Scientist: The target is Gp29 from Loessnervirus: MPTLMVTSSEVDASKFVGGEIIYHTDRQHYYQIINRCSGKGPNGWLEGWTYVRVKDLFGNQTAFEVDCDPDKFKMYFRPDESFDSDWSLIRAVIL

The starting binder is: PPRLYMFKKGNINIYIFIDGSKIRIYVYLVDPDEEFEEDAELRTVEGEYPIDLDDEDEVYEAAEKIAEENRDKLEEFGGFDSDFKNLDFPN

Structure prediction before any mutation:
Amino acid sequence: MPTLMVTSSEVDASKFVGGEIIYHTDRQHYYQIINRCSGKGPNGWLEGWTYVRVKDLFGNQTAFEVDCDPDKFKMYFRPDESFDSDWSLIRAVIL
Amino acid sequence: PPRLYMFKKGNINIYIFIDGSKIRIYVYLVDPDEEFEEDAELRTVEGEYPIDLDDEDEVYEAAEKIAEENRDKLEEFGGFDSDFKNLDFPN
Repeated sequence: MPTLMVTSSEVDASKFVGGEIIYHTDRQHYYQIINRCSGKGPNGWLEGWTYVRVKDLFGNQTAFEVDCDPDKFKMYFRPDESFDSDWSLIRAVIL
Repeated sequence: PPRLYMFKKGNINIYIFIDGSKIRIYVYLVDPDEEFEEDAELRTVEGEYPIDLDDEDEVYEAAEKIAEENRDKLEEFGGFDSDFKNLDFPN
């Protein structure tokens, strides 16, 4: 067995910096990580990230743009621990 | 870091995003029949205050003021309730 290469199958949200592109298998959607954020849950504050839905502009994962009209723009939040195996890291964004 | 309060009332999700002295309120009309993410209708309003909003009661008071200043826009969603102090998180 060659050295196991994890190319895009596992997400470690503690290593995000903002701008990453991620993918959710069941939803079949891409998202872009926006802000580090503390979200208030039922049992207290949880550290996580806000993110928005994006689309693969050319179908080859080289460029992404926001995937909604301005009046339907949704900001989502997910705690670090909630990024499970259904999420894949697609691209880092270099500023 | 920025803070986020998340509330639900029926088909309305309300997010209050706080970044220092800046507040933005996202109001989503969610379709309960959607299995995953849905294209919710959205209204956003925002404001800025001269001091950091650290205390939860100050956050709710500021958010209520912003919502009242934008009542016409936010009431388009029906069911919207600016009494954030009495909203609960979804179970």

All structures and effects on binding here are computed predictions, not measurements.

With this binder as the template, what does Y28I/E37Y do to target engagement?

Colleague: Probably much weaker engagement. Binder Y28 rests against target K74 and hydrogen-bonds to the target's M75 backbone, while binder E37 only grazes the surface. Isoleucine cannot make that bond, but the mutant has no reliable placement, and either mutation could be responsible.

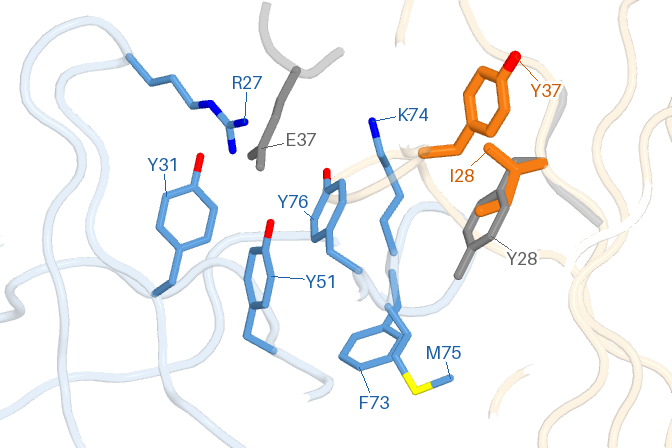
Y28I/E37Y overlaid on the template's pose near target K74 and M75, with old side chains gray, new ones orange and target residues blue. These views use one predicted model apiece and draw its polar contacts as dashes; the discussion ignores those that don't recur across predictions.

Scientist: Is E56R affinity-enhancing, affinity-reducing or neutral?

Colleague: Strongly affinity-reducing, by prediction. Binder E56, on the first helix, forms a salt bridge with target K40. Arginine presumably turns attraction into repulsion, and no dependable pose emerges.

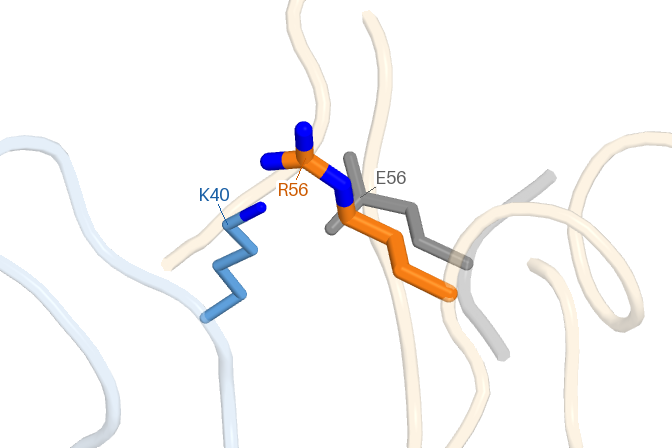
E56R overlaid on the template's pose beside target K40.

Scientist: What's Y28M/F89W likely to do to binding?

Colleague: Likely diminish it. Methionine lacks binder Y28's hydroxyl, and tryptophan enlarges a loop residue lying against target K40, G41 and P42. The mutant's placement is uncertain, so the cause stays open.

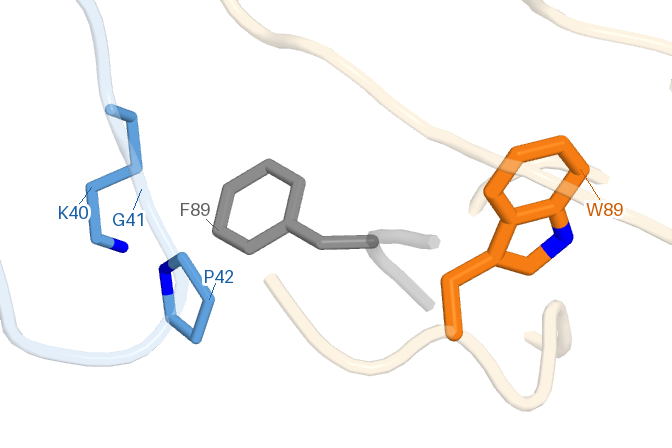
F89W beside target K40, G41 and P42.

Scientist: How does Y26E/L42S compare with the template?

Colleague: It's predicted to bind better, and becomes the template. Binder Y26 lies against target F73 and M75; glutamate instead meets K74 and M75 and hydrogen-bonds to the M75 backbone. Serine at binder 42 trades leucine's packing against target K72 and F73 for a hydrogen bond to K74. Polar groups may suit this loop, though the whole pose shifts too, bringing binder R24 against target F73.

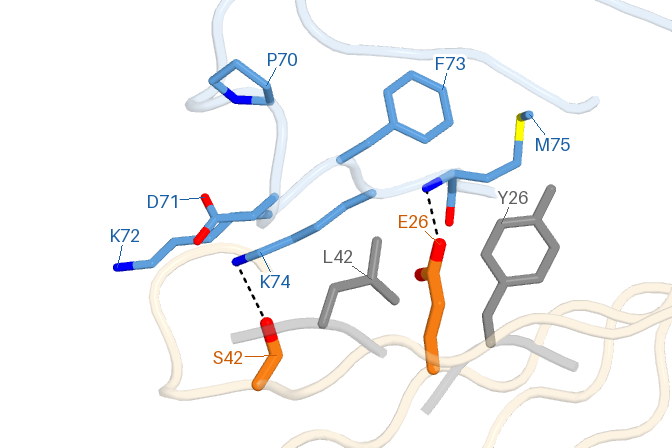
Y26E/L42S beside target P70 through M75.

Scientist: Would you expect L4F/E26R to loosen or tighten the hold?

Colleague: I'd expect it to loosen greatly. Binder L4 pairs its backbone with target S38 and K40 and leans on F77. Phenylalanine may crowd that spot, while arginine at binder 26 puts positive charge near target K74. No trustworthy pose settles which matters.

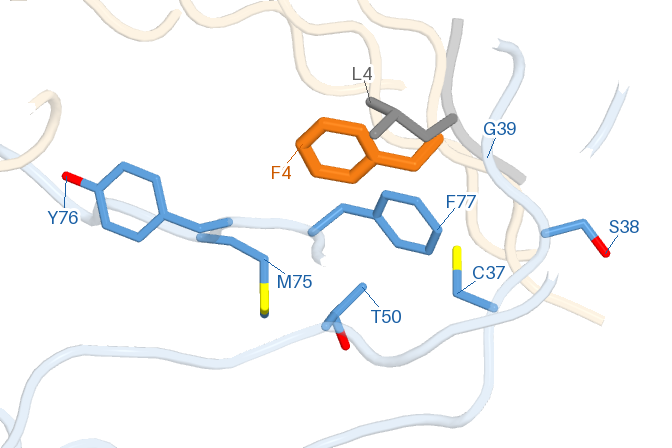
L4F near target C37, S38 and F77.

Scientist: Predict the consequence of L4V/I16K for engagement.

Colleague: Probably far weaker engagement, with no settled pose. Valine shortens the side chain facing target F77. Binder I16 has no steady target contact, so lysine there might disturb the binder's own fold, but this pair alone cannot show that.

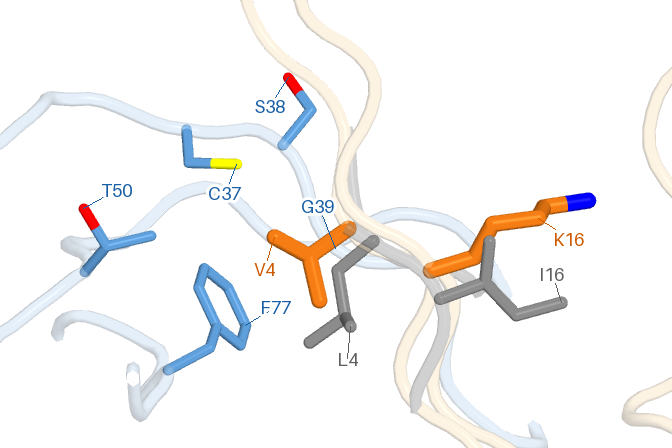
L4V/I16K with target C37, T50 and F77.

Scientist: How would you categorise E38Y/A40Q?

Colleague: As affinity-reducing in the predictions. Binder E38 forms salt bridges with target R27 and R53 and a hydrogen bond with Y31; tyrosine merely brushes R53 in a shifted pose. Binder Q40 hydrogen-bonds to target K74, which alanine hardly reaches, but that apparently cannot replace the lost charge pairing.

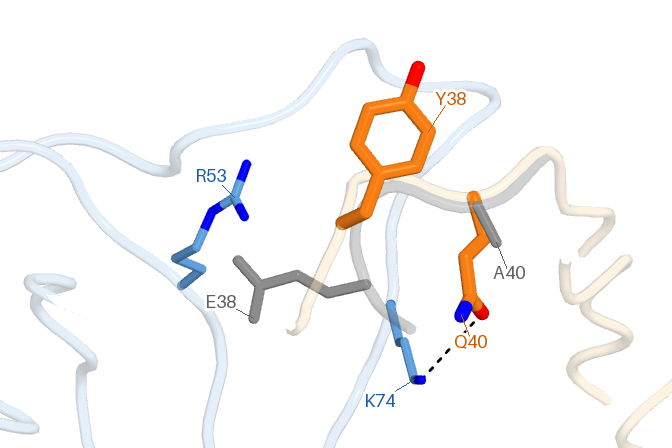
E38Y/A40Q near target R53 and K74, with the template overlaid on the new pose.

Scientist: What's the likely effect of Y5F/M6I?

Colleague: Likely much diminished binding. Either ring at binder 5 sits against target K40 and W45. Binder M6 contacts target G39 and K40, whereas isoleucine only skims K40. Losing methionine's flexible reach may matter, as may losing the tyrosine hydroxyl.

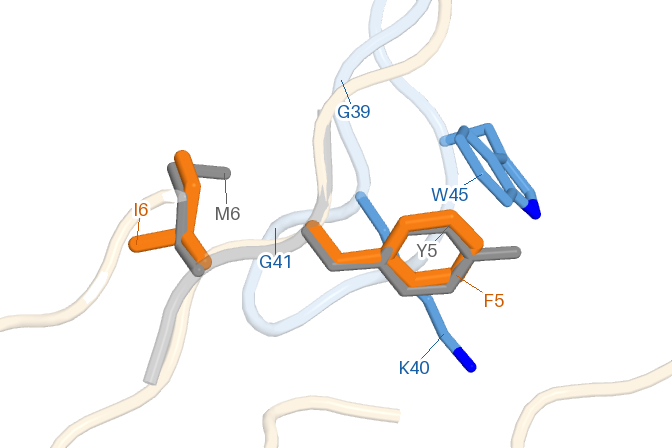
Y5F/M6I beside target G39, K40 and W45.

Scientist: Does L4S bind better or worse than the template?

Colleague: Far worse, by prediction, and it cannot be placed reliably. Serine could still offer backbone bonds to target S38 and K40, which suggests that leucine's nonpolar packing against target F77 helps secure the strand.

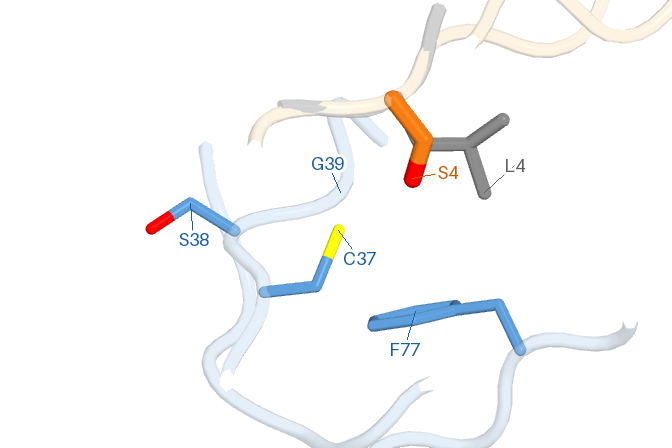
L4S overlaid on the template's pose near target S38 and F77.

Scientist: Would you expect E26S to change the hold?

Colleague: Yes, I'd expect it to loosen. Binder E26 touches target K74 and bonds to the M75 backbone; serine, probably too short, keeps no steady contact. Binder Y28 picks up a bond to that backbone, apparently without making up the difference.

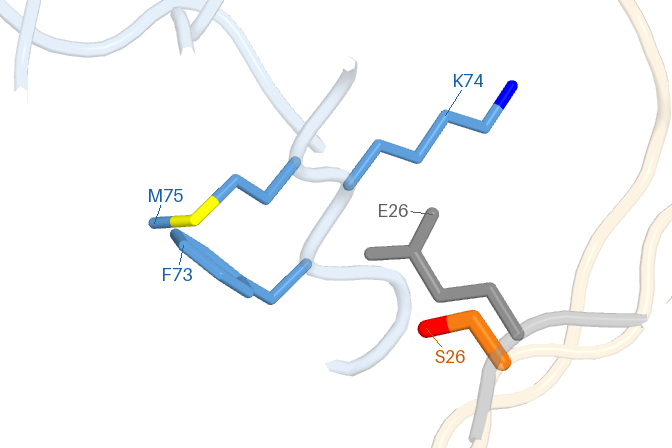
E26S beside target F73, K74 and M75.

Scientist: What do you predict for engagement with M6Y/E56D?

Colleague: Probably weaker engagement. Tyrosine at binder 6 makes a backbone bond with target K40 but loses methionine's packing on G39 and K40. Binder D56 keeps the salt bridge to target K40, so the lost packing is a plausible cause, though it isn't isolated.

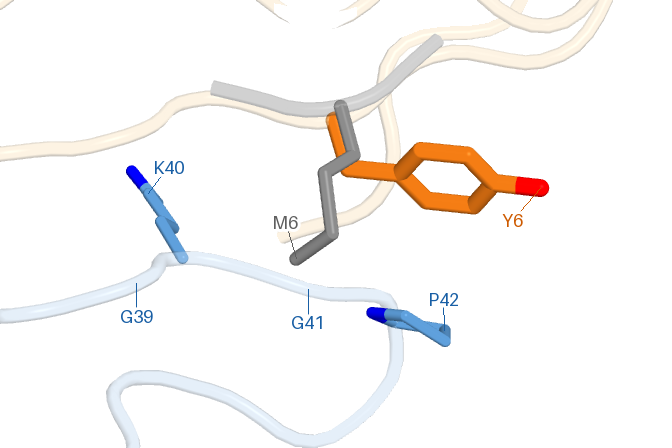
M6Y beside target G39 through P42.

Scientist: Categorise F89H for affinity.

Colleague: Predicted to be about neutral, so the template keeps phenylalanine. Histidine retains the contacts with target G41 and P42 and drops the one with K40, suggesting that contact is dispensable here.

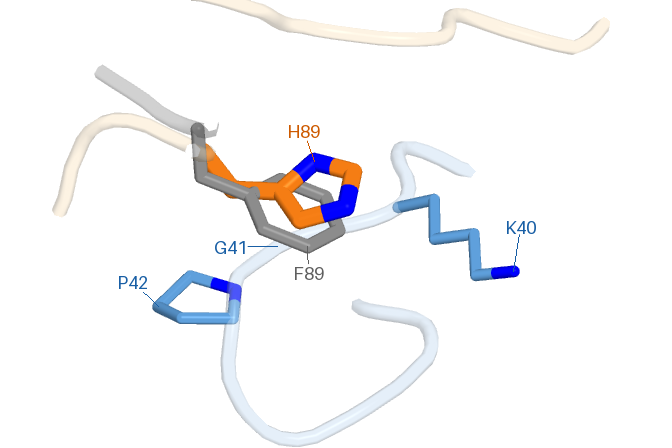
F89H beside target K40, G41 and P42.

Scientist: What's F36E/E38T likely to do?

Colleague: Likely diminish binding. Binder F36 lies against target D26 and R27; glutamate forms salt bridges with R27 and R78. But threonine at binder 38 gives up the links to target R27, R53 and Y31, making a backbone bond to Y76 instead. The pose shifts, and even a new bridge from binder D39 to target R53 seems not to compensate.

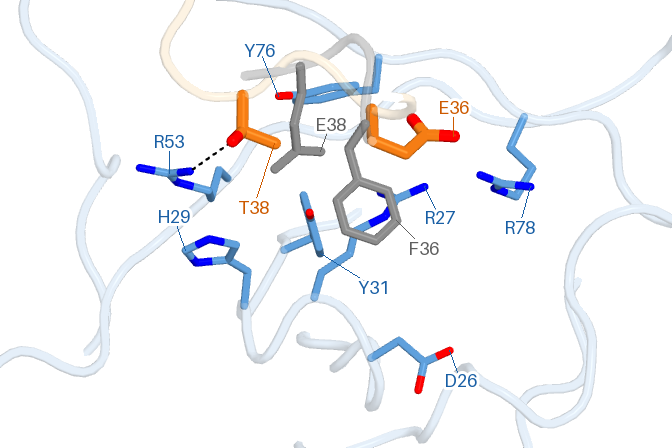
F36E/E38T near target R27, Y31, R53 and R78.

Scientist: How does L4Y/M6F bind relative to the template?

Colleague: Far worse, as modelled. Binder Y4 preserves leucine's backbone pairing and its contact with target F77. However, binder F6 loses methionine's target contacts, and binder F89 leaves target G41 and P42. Two added rings may be too bulky for this strand.

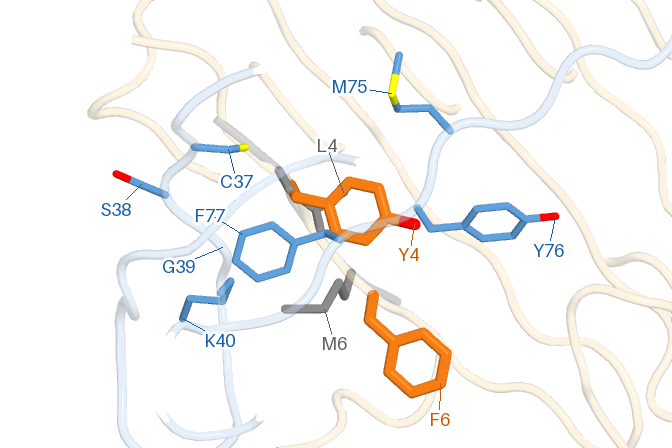
L4Y/M6F near target S38, G39, K40 and F77.

Scientist: Would you expect L4V alone to loosen or tighten the hold?

Colleague: I'd expect it to tighten, and it joins the template. Valine keeps the backbone bonds and the contact with target F77 while adding C37, and binder M6 now reaches target F77 too. A compact, strand-favoring side chain seems to fit well. This also points to I16K as the likely liability in L4V/I16K.

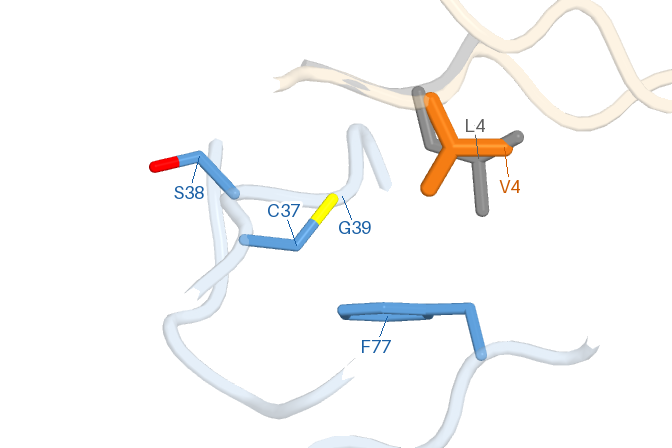
L4V beside target C37, S38, G39 and F77.

Scientist: Predict the consequence of F89V/P90I for engagement.

Colleague: Probably stronger engagement, so both are kept. Binder V89 stays against target G41 and P42 without phenylalanine's K40 contact. Binder I90 just grazes the same pair, where proline has no steady contact. These small differences don't explain the gain or show which mutation provides it.

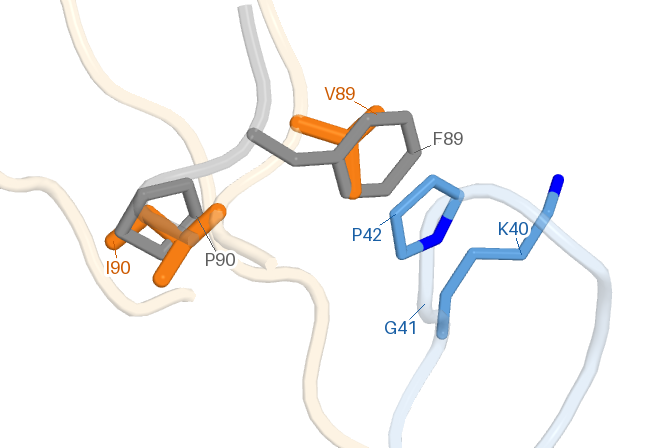
F89V/P90I beside target K40, G41 and P42.

Scientist: Which design ranks highest overall?

Colleague: The one carrying L4V/Y26E/L42S/F89V/P90I. It is predicted to bind far better than the start, with a confidently modelled interface.

Its sequence is: PPRVYMFKKGNINIYIFIDGSKIRIEVYLVDPDEEFEEDAESRTVEGEYPIDLDDEDEVYEAAEKIAEENRDKLEEFGGFDSDFKNLDVIN

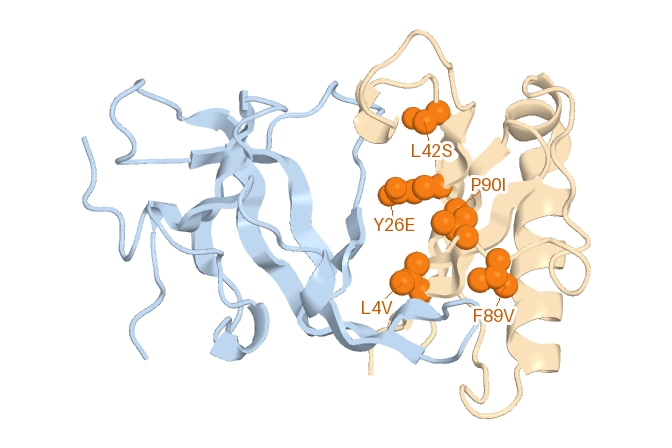
The final complex, with the target pale blue, the binder pale orange and side chains that differ from the start as orange spheres.

Scientist: What does this target want from a binder?

Colleague: The predictions favor a binder strand that pairs with the backbone of target S38 and K40. Along it, they favor compact, nonpolar valine at 4 against target C37 and F77, tyrosine at 5 against target K40 and W45, and flexible methionine at 6. Binder F17 adds packing against target T50 and M75 through F77, and binder F36 against target D26 and R27.

They also favor acidic side chains facing the target's basic ones: binder E56 for target K40, binder E38 for target R27 and R53, and binder E26 for target K74 and the neighboring M75 backbone. On the binder, serine at 42 is supported only together with E26, and valine at 89 with isoleucine at 90 only as a pair, beside target G41 and P42.

The predictions disfavor serine at binder 4 or 26 and a reversed charge at 56. Less certainly, because the evidence comes from paired mutations, they argue against rings at 4 or 6, lysine at 16, and replacing binder M6, Y28 or E38.